Side-chain changes in an antibody Fv against biotin carboxyl carrier protein

The target is the biotin carboxyl carrier protein of acetyl-CoA carboxylase from Alphaproteobacteria: MADTPPIDEAAIRTIAALLHETDLSEIEIVHGETKLRVARHVSPTPVTVAPPPVASAAPATAAPTGPAKAPEGAVLSPMVGTAYRAPEPGSRPFVDVGETVRVGQVVMIVEAMKTMNQIIAERAGTVTDIFVEDGQPVEYGEPLLAIA

The starting Fv, with each chain numbered sequentially: VH: QVQLTESGPGLVAPSQSLSITCTVSGFSLTDYAVHWVRQPPGKGLEWLVVIFGNGLTEYNSALKSRLSISKDNSKSQVFLKMNSLQTDDTAMYYCARLTEGYYWGQGTTLTVSS VL: DIELTQSPATLSVTPGDSVSLSCRASQSIYRILHWYQQKSHESPRLLIKYATRLVSGIPSRFSGSGSGTDFTLSINSVETEDFGMYFCQQSYGKPWTFGGGTKLEIK

Predicted structure:
């Protein structure tokens, strides 16, 4: 009967030193089914073992003056993540351009932090545009599709 | 095999109306939107209008007062009408399906001249 | 309307040169920009979708980069069949708009 799982104290001490040195609030390492999280008292920030390629915000060079306008009827990403048009690779997309959707219908997934977040149509109507490709990185507030 | 083919009058006098037909094959008009795009000679492309499978339409607001689009799903035909033609409406007119593959017709030339 | 400004208007090169074509949007359009090639007397041909995604059947010497307002189409080692017009197009907002084009011509 194992009373206590082995603890890698050297790894914990190394991670704690890195937290202090880097001014990060949290480091989490996932190794197989073992998860090691070391945090300071700050809002937790994810530590990715194999980080999704979070699209670095490409520097906006000399953007024209003026507020950006969201497309009419856009369904926006609620978070930074990876957009998927289907529940699994190779399967049919949730919706295509020209399809009619109902309130509450799942229209896309945004994966963030190993969590699959379902994107729900909050209005009924016709999908007039799909703004992202399957597996595409997306930003908070980035349009995913439009419903008219 | 997906194909789109435009047909139109070729030459039209100013102030008259344009009527162009897009005949499609290889897909159903109830399943896919069809777009119209024009290109004046030696110039860039201008998006005009879309008609969706269910009949919903969206127009380029700059031209909306002169444009109408309709279709006959059973004949696989999309119809573009433009009123009050002027010489600057001279262009190549394309219909296109711009989803699940990207298919353009060969275009039909409209010349607006006396 | 979202304006797309392409530069240069004309690019004269020798086959084998590598080139970059620029497209700038009047507001952020994220990655919702597409690149077309159009040769004389032909319909447009899609090369790149969503700024960076190479369309199936397009040679790998073509690539796209950028997001937000600034976008680039790159051609590594231009071949003789590459001469023609290149347009960027946005599908972020209606009306969809196209850039004025860059003519790629033999020096």
């Amino acid at each position: 009967m194992a009373d206590t799982p082995p603890i890698d104290e050297a790894a914990i001490r190394t991670i704690a030193a890195l937290l202090h040195e880097t001014d990060l609030s949290e480091i989490e390492i996932v190794h197989g089914e073992t998860k090691l999280r070391v945090a300071r008292h700050v809002s937790p920030t994810p530590v990715t073992v194999a980080p999704p390629p979070v699209a670095s915000a490409a520097p906006a060079t000399a953007a024209p003056t003026g507020p950006a306008k969201a497309p009419e009827g856009a369904v926006l990403s609620p978070m930074v993540g990876t957009a998927y048009r289907a529940p699994e690779p190779g399967s049919r997309p949730f919706v295509d351009v020209g399809e009619t959707v109902r309130v509450g219908q799942v229209v896309m997934i945004v994966e963030a932090m190993k969590t699959m977040n379902q994107i729900i149509a909050e209005r009924a109507g016709t999908v007039t545009d799909i703004f992202v490709e399957d597996g595409q990185p997306v930003e908070y507030g980035e349009p995913l599709l439009a419903i008219a | 095999q997906v194909q789109l083919t435009e047909s139109g009058p070729g030459l039209v006098a100013p102030s008259q109306s344009l009527s162009i037909t897009c005949t499609v094959s290889g897909f159903s008009l109830t399943d896919y939107a069809v777009h119209w795009v024009r290109q004046p000679p030696g110039k860039g492309l201008e998006w005009l209008v879309v008609i969706f499978g269910n009949g919903l339409t969206e127009y380029n607001s700059a031209l909306k007062s002169r444009l109408s689009i309709s279709k006959d799903n059973s004949k696989s035909q999309v119809f573009l009408k433009m009123n009050s033609l002027q010489t600057d409406d001279t262009a190549m007119y394309y219909c296109a399906r711009l989803t699940e593959g990207y298919y353009w017709g060969q275009g039909t030339t409209l010349t607006v001249s006396s | 309307d979202i304006e797309l400004t392409q530069s240069p208007a004309t690019l004269s090169v020798t086959p084998g040169d590598s080139v970059s074509l620029s497209c700038r949007a009047s507001q952020s359009i994220y990655r919702i920009l597409h690149w077309y090639q159009q040769k004389s007397h032909e319909s447009p041909r899609l090369l790149i979708k969503y700024a960076t995604r190479l369309v199936s059947g397009i040679p790998s010497r073509f690539s796209g980069s950028g997001s937000g307002t600034d976008f680039t189409l790159s051609i590594n080692s231009v071949e003789t069949e590459d001469f023609g017009m290149y347009f960027c197009q946005q599908s972020y907002g209606k009306p969809w708009t196209f850039g004025g084009g860059t003519k790629l011509e033999i020096k």

All structures and outcomes here are computed predictions, and none has been checked by experiment.

1. The first mutant, R to F at VL position 53, scores about the same as the starting design, which remains the current lead. The arginine lies against target E133 and forms a salt bridge with it. Phenylalanine gives up the charge pair but still touches E133 and also reaches target Q136, so the bridge may be dispensable or offset by the added packing.

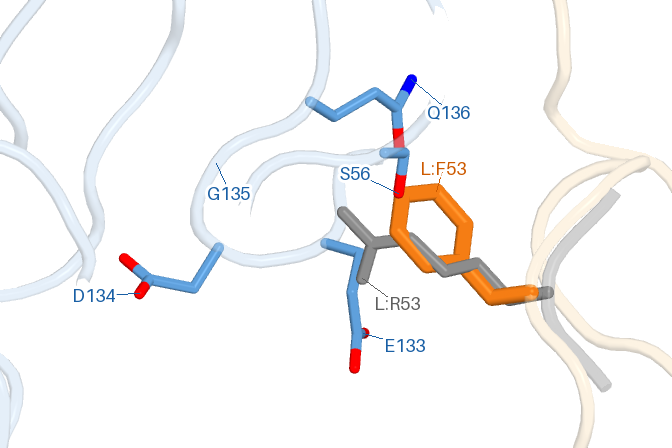
R to F at VL position 53, with the old side chain gray, the new one orange, and target residues including E133 and Q136 blue. Only one of the repeated predictions is pictured each time, with dashes for its possible hydrogen bonds; some don't hold up in repeat predictions, and the text doesn't count them.

2. With Y to W at VL position 92, the Fv is predicted to bind far more weakly. The tyrosine rests on target P71 and P143 and hydrogen bonds to the backbone of target K69. The mutant cannot be placed reliably on the target, so it is only a guess that the indole is too bulky for this site.

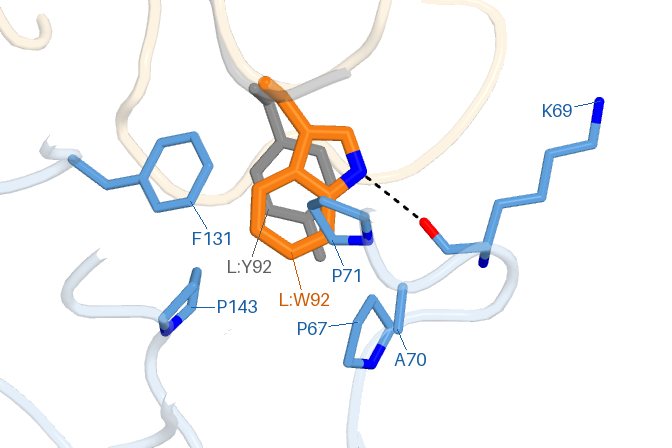
Y to W at VL position 92, near target K69, P71 and P143.

3. Changing Y to G at VL position 30 gives a much poorer predicted binder. The ring covers target E139, E142 and P143, and without it no dependable binding mode emerges. Glycine removes that packing surface and may also loosen CDR-L1.

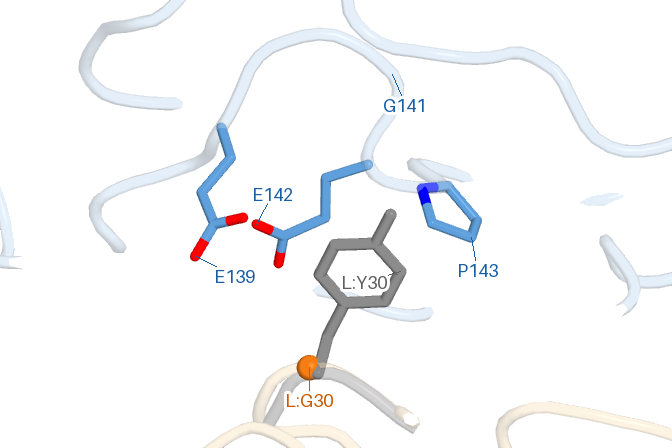
Y to G at VL position 30, overlaid on the earlier pose beside target E139, E142 and P143.

4. This mutant pairs E to S at VH position 58 with Y to W at VL position 92, and it is far inferior by the score. VH E58 normally leans on target T128, close to the like charge of target D129. The new contacts are too uncertain to read. Tryptophan alone is already very costly, and removing the acid does not rescue it.

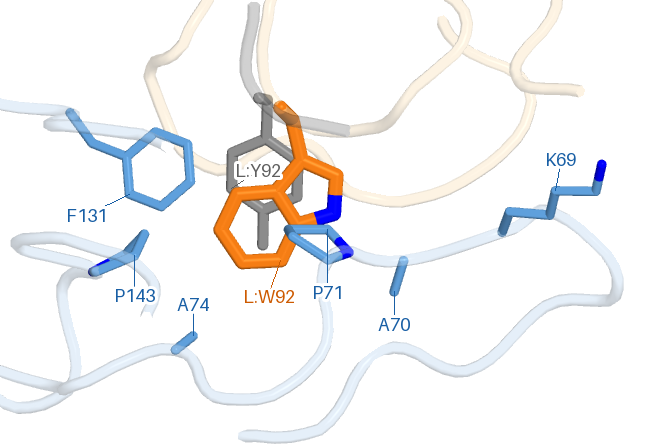
Y to W at VL position 92, among target K69, A70, P71 and P143.

5. Combining N to L at VH position 54 with Y to M at VL position 30 greatly weakens predicted binding. Leucine has no polar side chain to take over the asparagine's hydrogen bond to target T126, and methionine lacks the flat face that tyrosine presents to target E139, E142 and P143. The modelled complex is unreliable, and either replacement could be responsible.

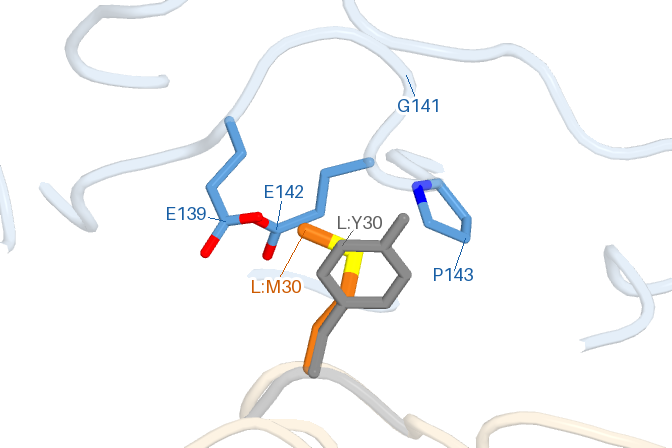
Y to M at VL position 30, superimposed on the earlier pose with target E139, E142 and P143.

6. Next come Y to Q at VL position 50 and Y to F at VL position 92, which together make a poorer predicted binder. VL Y50 packs against target F131 and E133 and hydrogen bonds to the I130 backbone, whereas glutamine offers only a bond to the F131 backbone. VL F92 keeps both target prolines and touches K69 and A70, but loses the hydrogen bond to K69. VL R53 also trades its salt bridge with target E133 for contact with Q136, so the cost has several possible sources.

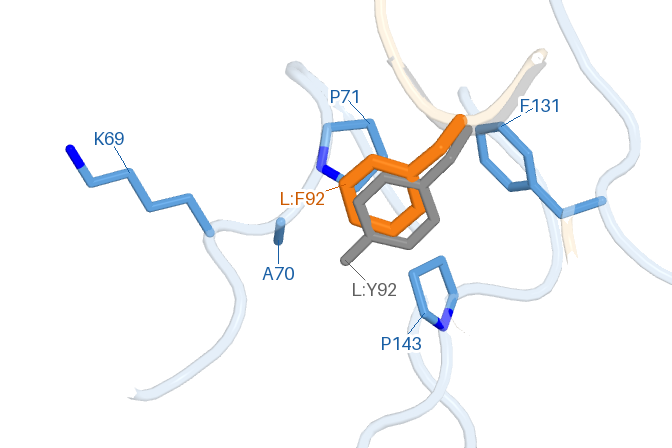
Y to F at VL position 92, with target K69, A70, P71 and P143.

7. The mutant carrying E to R at VH position 58 and S to G at VL position 91 is inferior by the score. A positive charge near target D129 sounds attractive, but the arginine forms no bridge, leaves target T128 and merely grazes E72 and A148. VL position 91 only brushes target D129 and F131 with either residue, while VL Y30 loses its contact with target E139. Lost packing may outweigh any relief of repulsion.

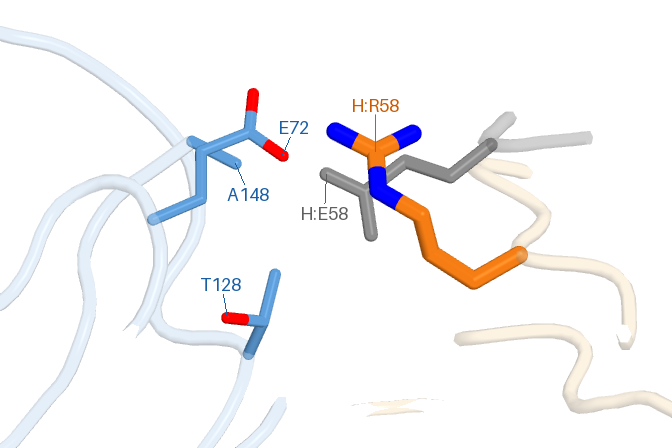
E to R at VH position 58, with target E72, T128 and A148.

8. Predicted binding is essentially unchanged by F to I at VH position 52, so the starting design is still the current lead. Phenylalanine spans target V97 and T128, while isoleucine reaches only T128. Elsewhere, VL R53 picks up a hydrogen bond to the target G135 backbone and contact with Q136, which may compensate.

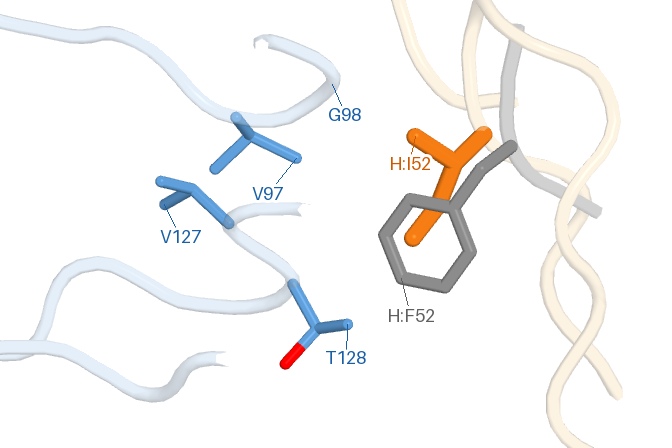
F to I at VH position 52, beside target V97 and T128.

9. A replacement of W to R at VL position 96 yields a far poorer predicted binder. Tryptophan hardly touches target D129 and arginine forms a salt bridge with it, although VL Y30 loses contact with target E139. These contacts do not explain so large a drop. This position usually packs between VH and VL, so the ring may be supporting the shape of the binding site.

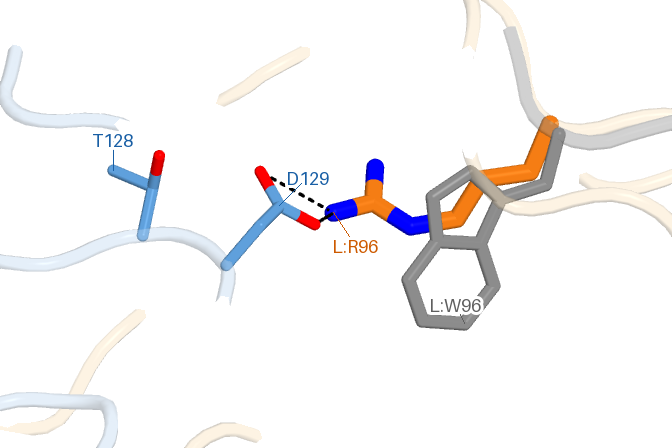
W to R at VL position 96, near target T128 and D129.

10. With G to L at VL position 93, the Fv is predicted to bind more tightly and becomes the current lead. Glycine makes no consistent contact, but leucine lies along target K69, A70 and P71. The new nonpolar packing on this loop apparently outweighs the loss of the hydrogen bond from VL Y92 to the target K69 backbone.

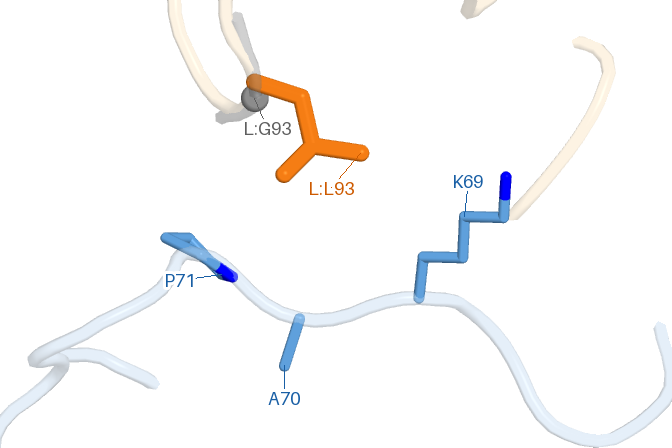
G to L at VL position 93, alongside target K69, A70 and P71.

11. Adding Y to W at VL position 50 and Y to S at VL position 92 leaves the mutant far inferior to the current lead by the score. Tryptophan contacts target F131, V132 and E133, and hydrogen bonds to E133 instead of the I130 backbone. Serine gives up the tyrosine's packing on target A70, P71 and P143, only skimming P71 and F131, and VL L93 loses target A70. The missing ring at position 92 is a plausible cause, but this pair does not isolate it.

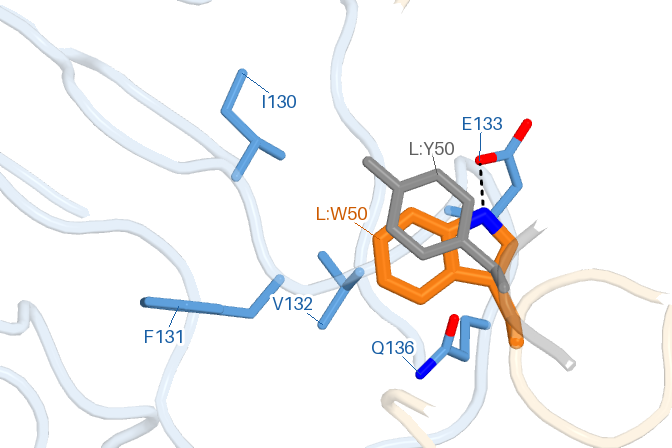
Y to W at VL position 50, with target I130, F131, V132 and E133.

12. Together, E to K at VH position 100 and Y to K at VL position 50 give a better predicted binder, and both join VL L93 in the current lead. VH E100 sits near the like charge of target D96, and lysine turns that into a salt bridge. VL K50 keeps the packing on target F131 and E133 and exchanges the I130 backbone hydrogen bond for a salt bridge with E133. Both suit this acidic surface, though their separate shares are unknown.

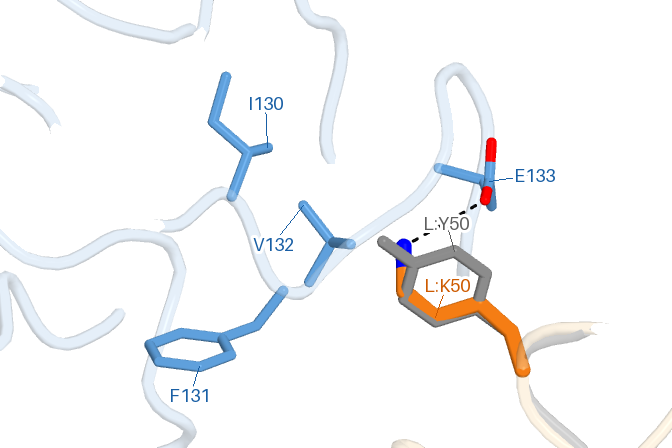
Y to K at VL position 50, with the old binder overlaid on the new pose near target F131 and E133.

13. The mutant with E to P at VH position 58 is predicted to bind more weakly. Proline removes the like charge near target D129, but also loses the packing on T128 and finds no lasting contact of its own. Glutamate's packing may be worth more than its charge costs, and proline could also strain the backbone.

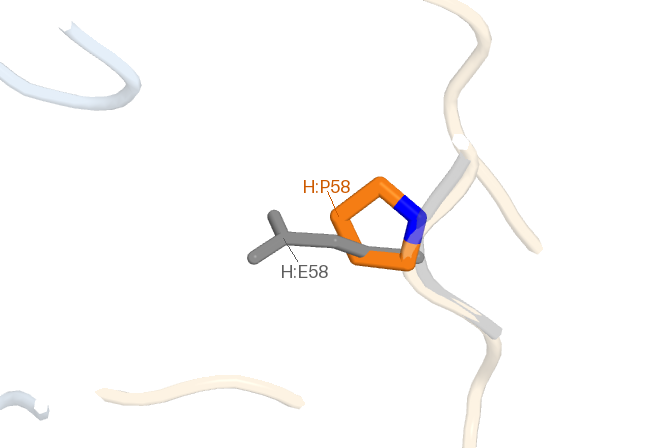
E to P at VH position 58, with the old binder superimposed on the new pose.

14. Trimming I to V at VL position 32 is superior by the score, and this mutant becomes the current lead. Both side chains touch target F131, but the pose shifts. VH K100 gains packing on target D96, VL K49 does so on target E133, and VL R53 hydrogen bonds to the target D134 backbone. The smaller residue may let its neighbors settle closer.

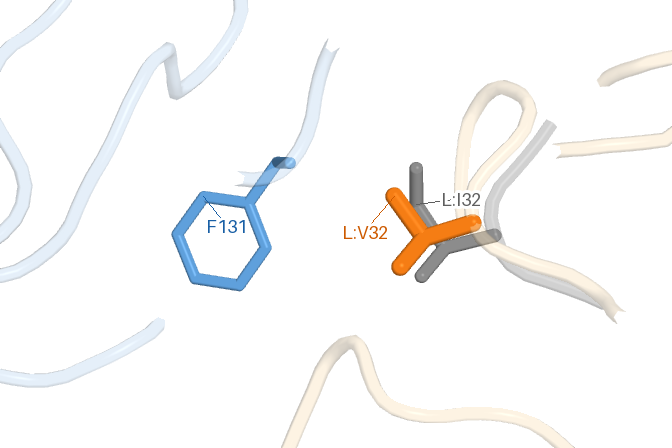
I to V at VL position 32, next to target F131.

15. Swapping S to T at VL position 91 makes no real difference to the score and is not kept. Both residues make only glancing contact with target D129 and F131, so the extra methyl group seems tolerated but unused.

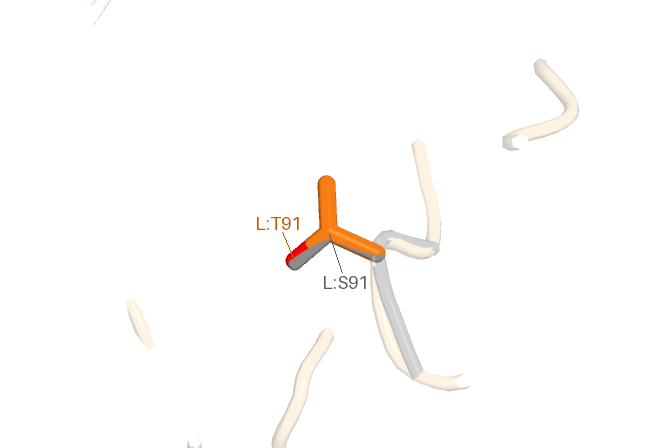
S to T at VL position 91.

16. The replacement S to I at VL position 28 scores level with the current lead, which stays as it is. Serine just brushes target P64. The pose shifts with isoleucine, which makes no stable contact, suggesting little for a hydrophobic side chain to grip here.

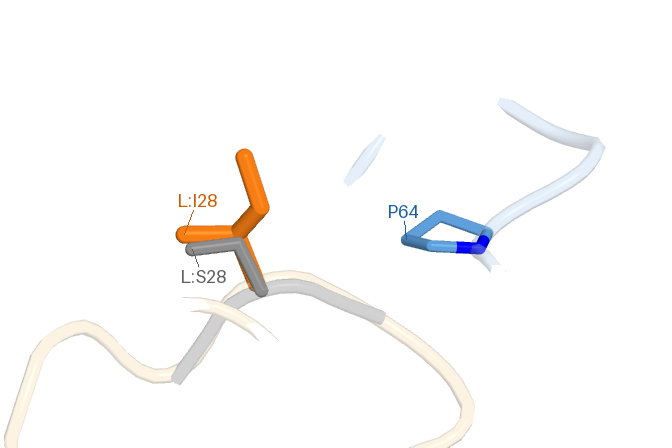
S to I at VL position 28, with the old binder overlaid on the new pose near target P64.

17. After R to N at VL position 53, predicted binding is about the same, and arginine is retained. Asparagine still touches target E133 but loses the hydrogen bond to the D134 backbone. As with phenylalanine earlier, arginine's polar contacts appear optional.

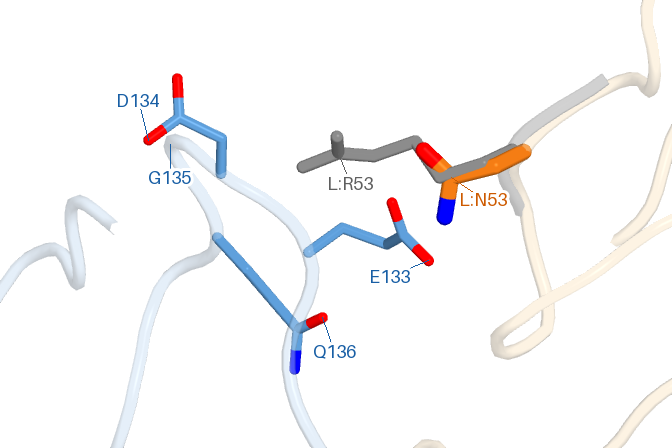
R to N at VL position 53, with target E133, D134, G135 and Q136.

The best design overall is mutant 14, a far better predicted binder than the start, with a confidently modelled interface. It carries E to K at VH position 100 and, in VL, I to V at position 32, Y to K at position 50 and G to L at position 93.

Its sequence is: VH: QVQLTESGPGLVAPSQSLSITCTVSGFSLTDYAVHWVRQPPGKGLEWLVVIFGNGLTEYNSALKSRLSISKDNSKSQVFLKMNSLQTDDTAMYYCARLTKGYYWGQGTTLTVSS VL: DIELTQSPATLSVTPGDSVSLSCRASQSIYRVLHWYQQKSHESPRLLIKKATRLVSGIPSRFSGSGSGTDFTLSINSVETEDFGMYFCQQSYLKPWTFGGGTKLEIK

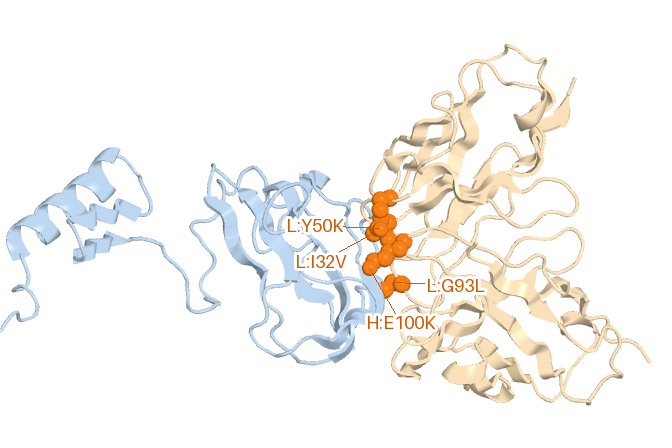
The final complex, with the target pale blue, the binder pale orange and the side chains that differ from the start as orange spheres.

The predictions favor a binder that meets this target's acids with well-placed positive charges: VH K100 at target D96, VL K49 and K50 at target E133, and VL K94 at target D129. They also favor broad packing on the target's proline-containing loops, with VL Y30 over E139, E142 and P143, VL Y92 against P71 and P143, and VL L93 along K69 to P71. A compact valine suits VL position 32 beside target F131, while VH F52, N54, L56 and E58 cover target V97, T126 and T128.

VH position 52 and VL positions 28, 53 and 91 tolerate the single replacements tried. The predictions argue against removing the rings at VL positions 30 and 96, putting tryptophan at VL position 92, or giving up the packing of VH E58. On this evidence, added positive charge is most promising where the existing packing survives it.